# Mutating a minibinder against a frog Rab protein

The target is Ras-related protein Rab, from Anura.

Target sequence: MSSPKREFLFKVLIVGDLGVGKTSIIQRYVHNIYSHCYRATIGVDFALKILNWDKDTVVRLQLWDIAGQERFGHMPRLYYREAAGAFVVCDLGRTVTLQSVERWKDDLDSKVILKNGKPIPIFLLGNKSDLPPYGTRIQNVEGLGRELEFTDCYMTSAKDNVNIDKAMLCLIKEMIANLEDNEPTMDPNIVKPSHRNIHYTKGCSQCC

Starting minibinder: GEEEEERRAEEEYYRDLLFSLQVWLQILIDALRNDPDLTPEERATARMLVGRTRVNMVEARRRIREAQQ

Every structure and binding outcome described here comes from computational prediction, not from measurement.

## Mutant 1: E6R and Q26R

Is the E6R/Q26R mutant predicted to gain or lose affinity relative to the starting design?

Result: It gains predicted affinity and becomes the running best, so both mutations carry forward.

Both positions lie in the binder's first helix, and neither makes a steady target contact before or after. Elsewhere, binder Tyr14 gains a hydrogen bond to target Thr41 and takes over from binder Leu17 against target Ile42. The arginines make the binder more positive, but their contacts do not explain the gain.

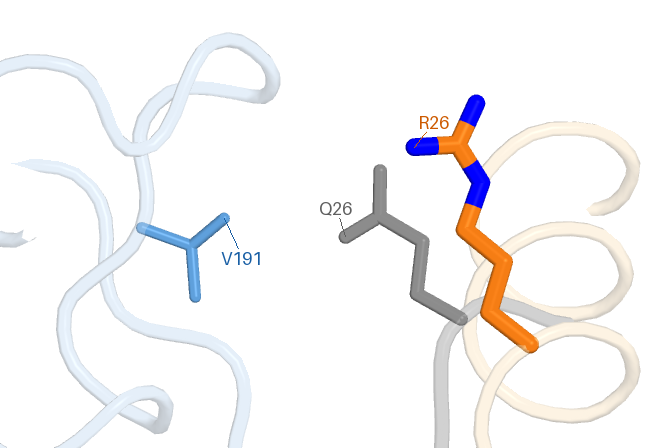
Q26R near target Val191, with the old side chain in gray, the new one in orange and the target in blue. The close-ups each come from a single predicted structure, whose polar contacts are dashed; only those that persist from model to model count as bonds in the text.

## Mutant 2: Y14F and E42Y

Would Y14F with E42Y give a better binder than the running best?

Result: No, the prediction is a far worse binder, and both mutations are dropped.

In the first helix, Phe14 still rests on target Ile42 but lacks the hydroxyl that bonded to target Thr41. In the second, Glu42 trades its salt bridge with target Arg77 for tyrosine packing against target Pro76. The binder shifts, and its Asp35 also loses Arg77. Lost charge pairing is a plausible cause, though the mutations are not separated here.

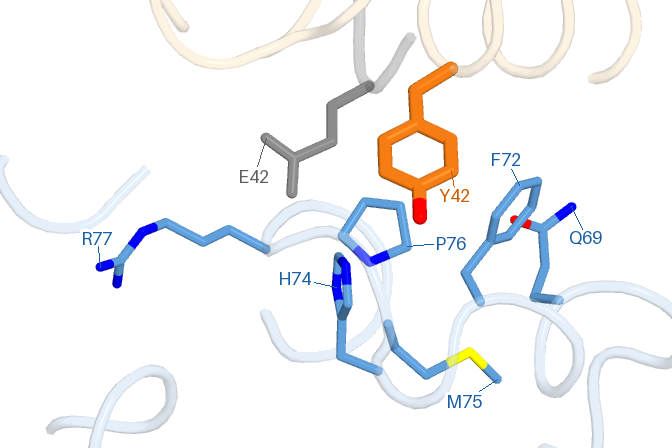
E42Y among target Phe72, His74, Met75, Pro76 and Arg77.

## Mutant 3: W24F

Does W24F compromise recognition of the target?

Result: Yes, predicted recognition is severely compromised, so Trp24 stays.

This first-helix tryptophan lies against target Trp64 and Tyr79, whereas phenylalanine reaches only Trp64. The binder moves, bringing its Leu17 onto target Ile42 and its Ser20 against target Gln62, while its Tyr14 loses the bond to target Thr41. The larger indole ring probably fills this aromatic site in a way phenylalanine cannot.

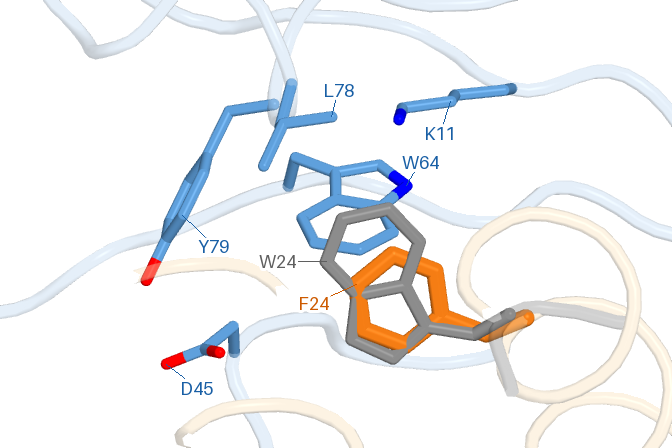
W24F beside target Trp64, Leu78 and Tyr79.

## Mutant 4: S20T and D35Y

Tighter or looser binding after S20T and D35Y?

Result: Much looser, as modelled, and neither is kept.

In the first helix, Thr20 retains serine's contact with target Phe46 but not its hydrogen bond to target Gln62. In the binder's loop, Asp35 had salt bridges with target Arg77 and Arg81; tyrosine instead hydrogen-bonds to Arg81 and leans on target Leu78. The binder settles differently. A neutral ring may suit those arginines poorly, although the branched threonine could also contribute.

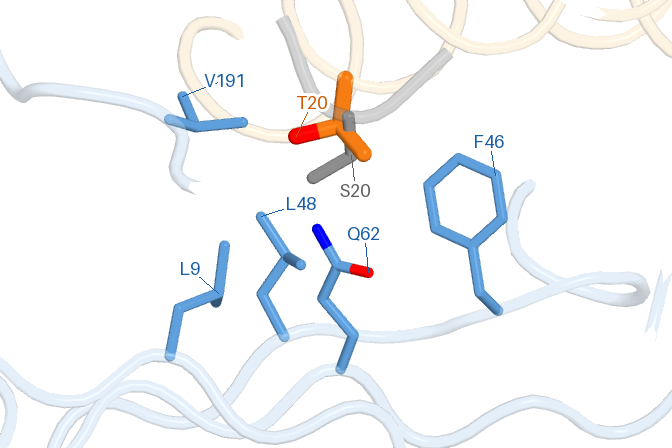
S20T with target Leu9, Phe46, Leu48 and Gln62.

## Mutant 5: E42Q

Does the E42Q mutant gain or lose affinity for the target?

Result: It loses a great deal of predicted affinity, so Glu42 remains.

Glutamine is about the size of glutamate but uncharged. The salt bridge to target Arg77 disappears, and Gln42 turns to target His74 and Met75, hydrogen-bonding to the His74 backbone as the binder repositions. Because this mutation comes alone, it is good evidence that the negative charge matters.

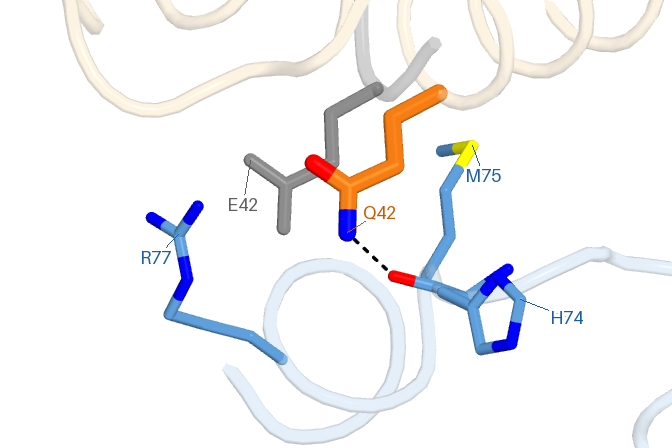
E42Q next to target His74, Met75 and Arg77.

## Mutant 6: S20A

Would ordering S20A give you a better binder than you have now?

Result: No, a roughly equivalent binder is predicted, and Ser20 is retained.

Alanine keeps the contact with target Phe46 and adds target Leu9, but cannot hydrogen-bond to target Gln62. Binder Tyr14 also lets go of target Thr41 and Ile42. These interactions seem dispensable or easily offset, so the lost Gln62 bond is unlikely to explain mutant 4 by itself.

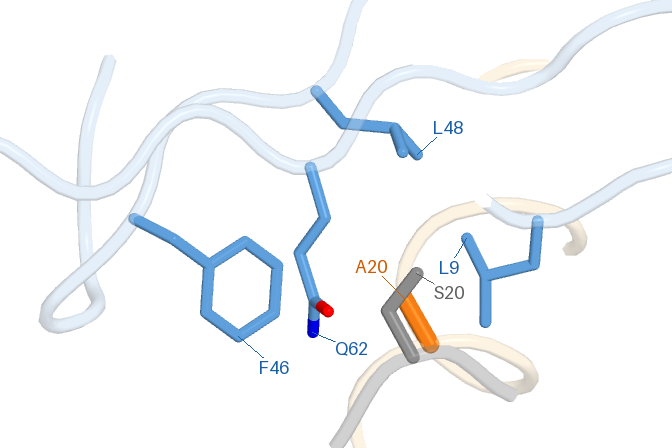
S20A among target Leu9, Phe46, Leu48 and Gln62.

## Mutant 7: T45L

Does T45L compromise recognition of the target?

Result: No, predicted recognition improves, and Leu45 joins the running best.

Thr45, in the binder's second helix, has no steady partner. Leucine reaches target Pro76 and Leu78, with no contact changing elsewhere. Its longer nonpolar side chain probably buries a hydrophobic patch that threonine leaves open, right beside target Arg77.

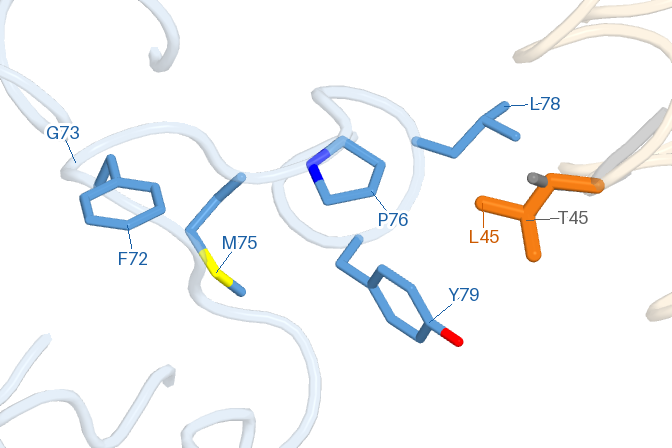
T45L with target Met75, Pro76, Leu78 and Tyr79.

## Mutant 8: R8D and V23I

Tighter or looser binding after R8D and V23I?

Result: Neither, really: computed binding is about the same, and the pair is set aside.

Both sit in the first helix. Position 8 has no lasting target contact with either charge. Val23 nestles against target Leu9, which isoleucine only grazes, and binder Asp16 loses its packing with target Ile50. The extra carbon brings no evident improvement in fit.

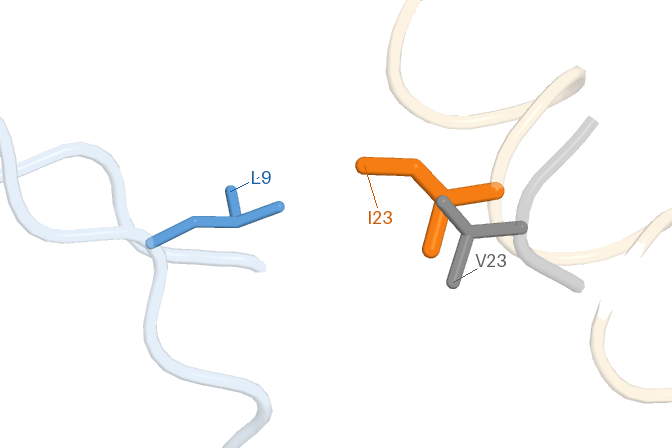
V23I beside target Leu9.

## Mutant 9: E12D

Does the E12D mutant gain or lose affinity?

Result: Neither; predicted affinity is essentially unchanged, and Glu12 stays.

The mutation shortens a first-helix side chain while preserving its charge. Neither acid engages the target steadily, so there is presumably little to disturb.

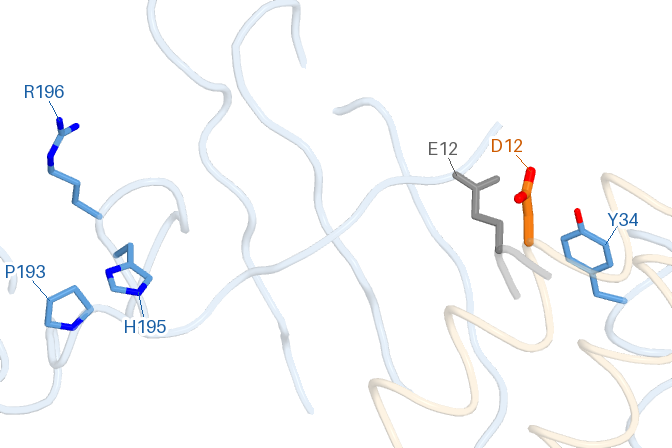
E12D near target Tyr34, Pro193, His195 and Arg196.

## Mutant 10: E12H and D16Y

Would E12H with D16Y make a better binder than the running best?

Result: No, a worse binder is expected, and both are discarded.

His12, like the glutamate, finds no steady partner. One helical turn along, Asp16 touches target Ile50 and forms a salt bridge with target Arg60. Tyrosine lies against both and hydrogen-bonds to Arg60, but has no charge to pair with it. That is the likelier cause, though neither mutation is tested alone.

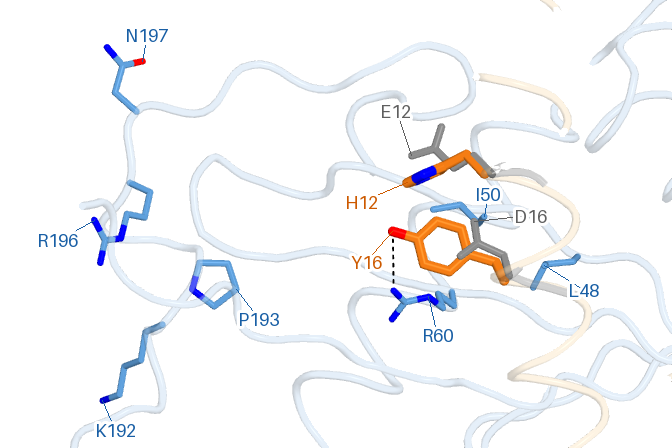
D16Y and E12H with target Ile50, Arg60, Pro193 and Arg196.

## Mutant 11: N56T

Is recognition of the target compromised by N56T?

Result: No, modelled recognition is about the same, and Asn56 is kept.

This second-helix asparagine contacts target Ile42 and Val44 and hydrogen-bonds to the backbone of target Gly43. Threonine stays against Ile42 and bonds to that residue's backbone instead. Either small polar side chain appears able to hold this target loop.

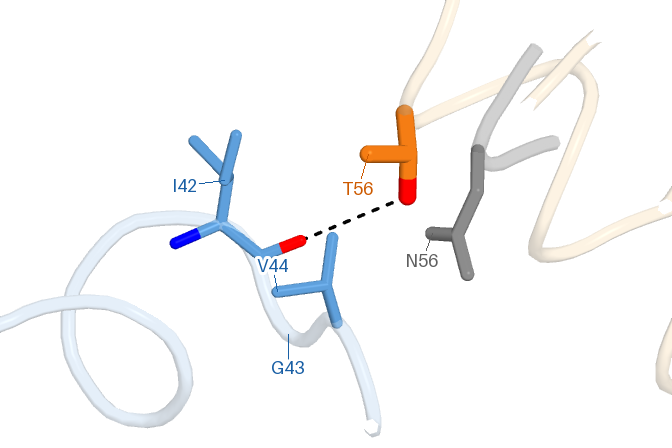
N56T alongside target Ile42, Gly43 and Val44.

## Mutant 12: E12R

Is binding tighter or looser after E12R?

Result: Neither, by prediction, so the running best stands.

Reversing the charge at binder position 12 creates no steady target contact. Together with E12D, this suggests that neither length nor charge matters much at this spot.

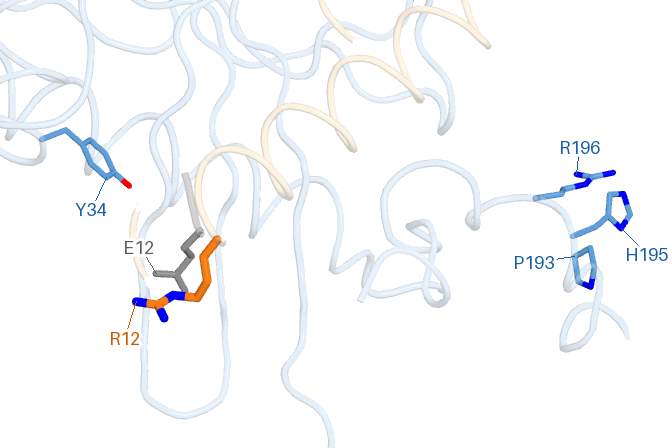
E12R near target Tyr34, Pro193, His195 and Arg196.

## Mutant 13: W24F and A31M

Does the W24F/A31M mutant gain or lose affinity?

Result: Its predicted affinity falls sharply, and neither mutation carries forward.

Late in the first helix, Met31 keeps alanine's contact with target Arg81 and adds target Leu78. Binder Leu45 and Leu49 gain packing too. Position 24 meets target Trp64 both before and after, so the contacts alone do not explain the fall. W24F was very costly by itself, however, which makes the smaller ring the main suspect.

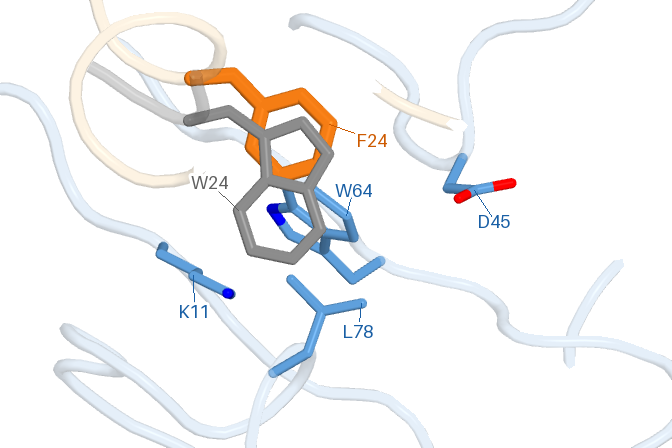
W24F with target Lys11, Asp45, Trp64 and Leu78.

## Mutant 14: D16S and W24F

Would ordering D16S with W24F give you a better binder?

Result: No, a far worse one is predicted, so Asp16 and Trp24 both stay.

Ser16 still touches target Ile50, but the salt bridge to target Arg60 becomes a hydrogen bond. Phe24 again lies on target Trp64. Every mutant containing W24F fares far worse, so this outcome says little about the separate cost of serine.

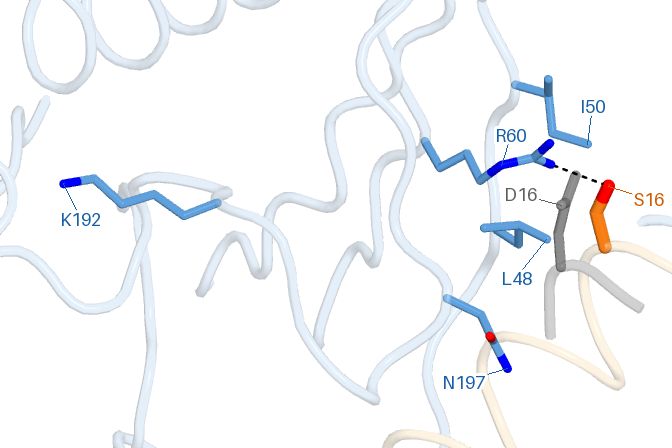
D16S beside target Leu48, Ile50 and Arg60.

## Mutant 15: L45V

Does L45V compromise recognition of the target?

Result: Yes, computed recognition suffers, and Leu45 is retained.

Valine still meets target Leu78 but falls short of target Pro76. It is shaped much like the original threonine, and both favor helices less than leucine does. Binder position 45 seems to need reach as well as hydrophobicity.

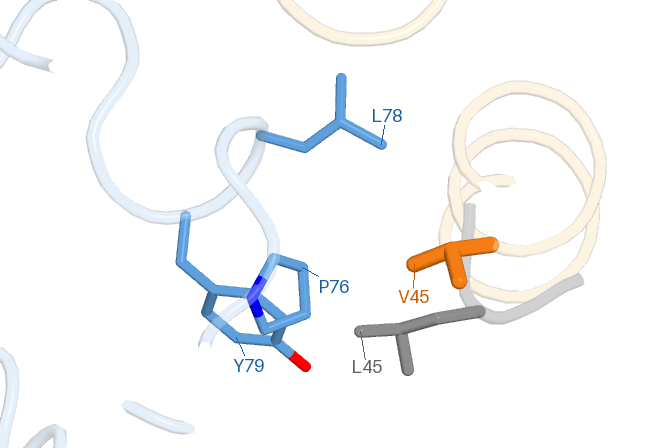
L45V with target Pro76, Leu78 and Tyr79.

## Mutant 16: R15Y and F19Y

Tighter or looser binding after R15Y and F19Y?

Result: Tighter, as predicted, and both tyrosines enter the running best.

In the first helix, Phe19 rests only on target Arg60, while Tyr19 also meets target Leu9, Val191 and Pro193. Arg15 has no steady contact, and Tyr15 just brushes target Pro193, Arg196 and Asn197. The rings may give the loop near the target's C-terminus a surface to settle on, but the gain belongs to the pair.

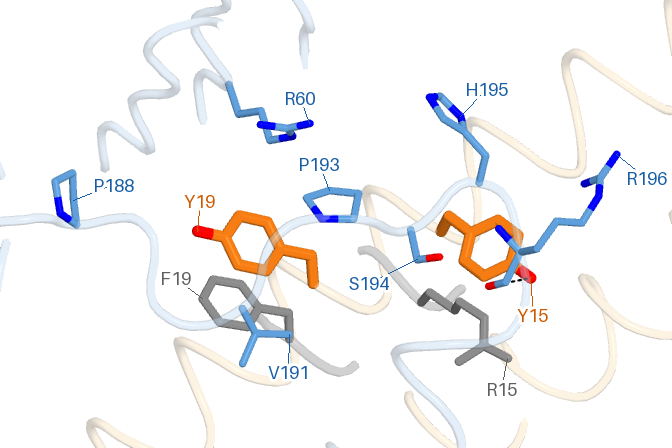
F19Y and R15Y among target Arg60, Val191, Pro193 and Arg196.

## Mutant 17: E42R and L49A

Does the E42R/L49A mutant gain or lose affinity?

Result: It loses heavily in predicted affinity, and both mutations are rejected.

In the second helix, Arg42 lies against target Pro76, and the salt bridge with target Arg77 is gone. Leu49 sits on target Tyr79, whereas alanine scarcely reaches that ring or target Asp45. The binder shifts, pulling its Tyr19 off target Arg60 and Val191. The loss fits the apparent need for an acid at position 42, though shrinking Leu49 may add to it.

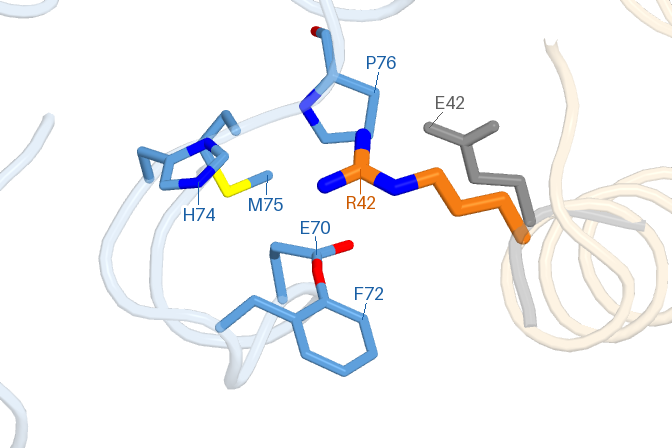
E42R near target His74, Met75 and Pro76, with the old binder superimposed on the new pose.

## The final design

The overall best is mutant 16, which carries E6R, R15Y, F19Y, Q26R and T45L. It is predicted to bind far better than the starting design, and its interface is modelled with confidence. In this model, binder Arg26 forms a salt bridge with target Glu82, a contact that was not steady when the arginine first appeared.

Final sequence: GEEEERRRAEEEYYYDLLYSLQVWLRILIDALRNDPDLTPEERALARMLVGRTRVNMVEARRRIREAQQ

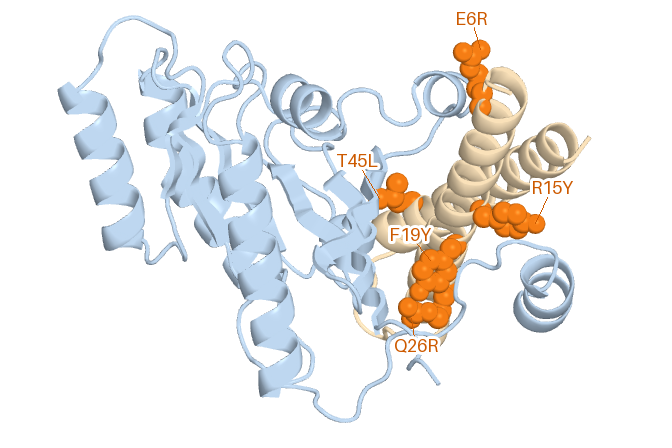
The whole final complex, with the target in pale blue, the binder in pale orange and the side chains that differ from the start as orange spheres.

## What this target wants from a binder

The predictions favor large nonpolar side chains at the center: binder Trp24 against target Trp64 and Tyr79, and binder Leu45 across target Pro76 and Leu78. Binder Leu49 also covers Tyr79, while binder Leu17 and Leu21, never mutated, cover target Phe46. Tyrosines at binder positions 15 and 19 are favored together, near target Pro193.

Around this core, the models favor acids facing the target's arginines. The clearest case is binder Glu42 with target Arg77. Binder Asp35 with target Arg77 and Arg81, and binder Asp16 with target Arg60, fit the same pattern, although they are changed only in double mutants.

The substitutions to avoid, by prediction, are phenylalanine at binder position 24, a short branched residue at 45 and anything that removes the negative charge at 42. Either charge is tolerated at position 12, as are alanine at 20 and threonine at 56.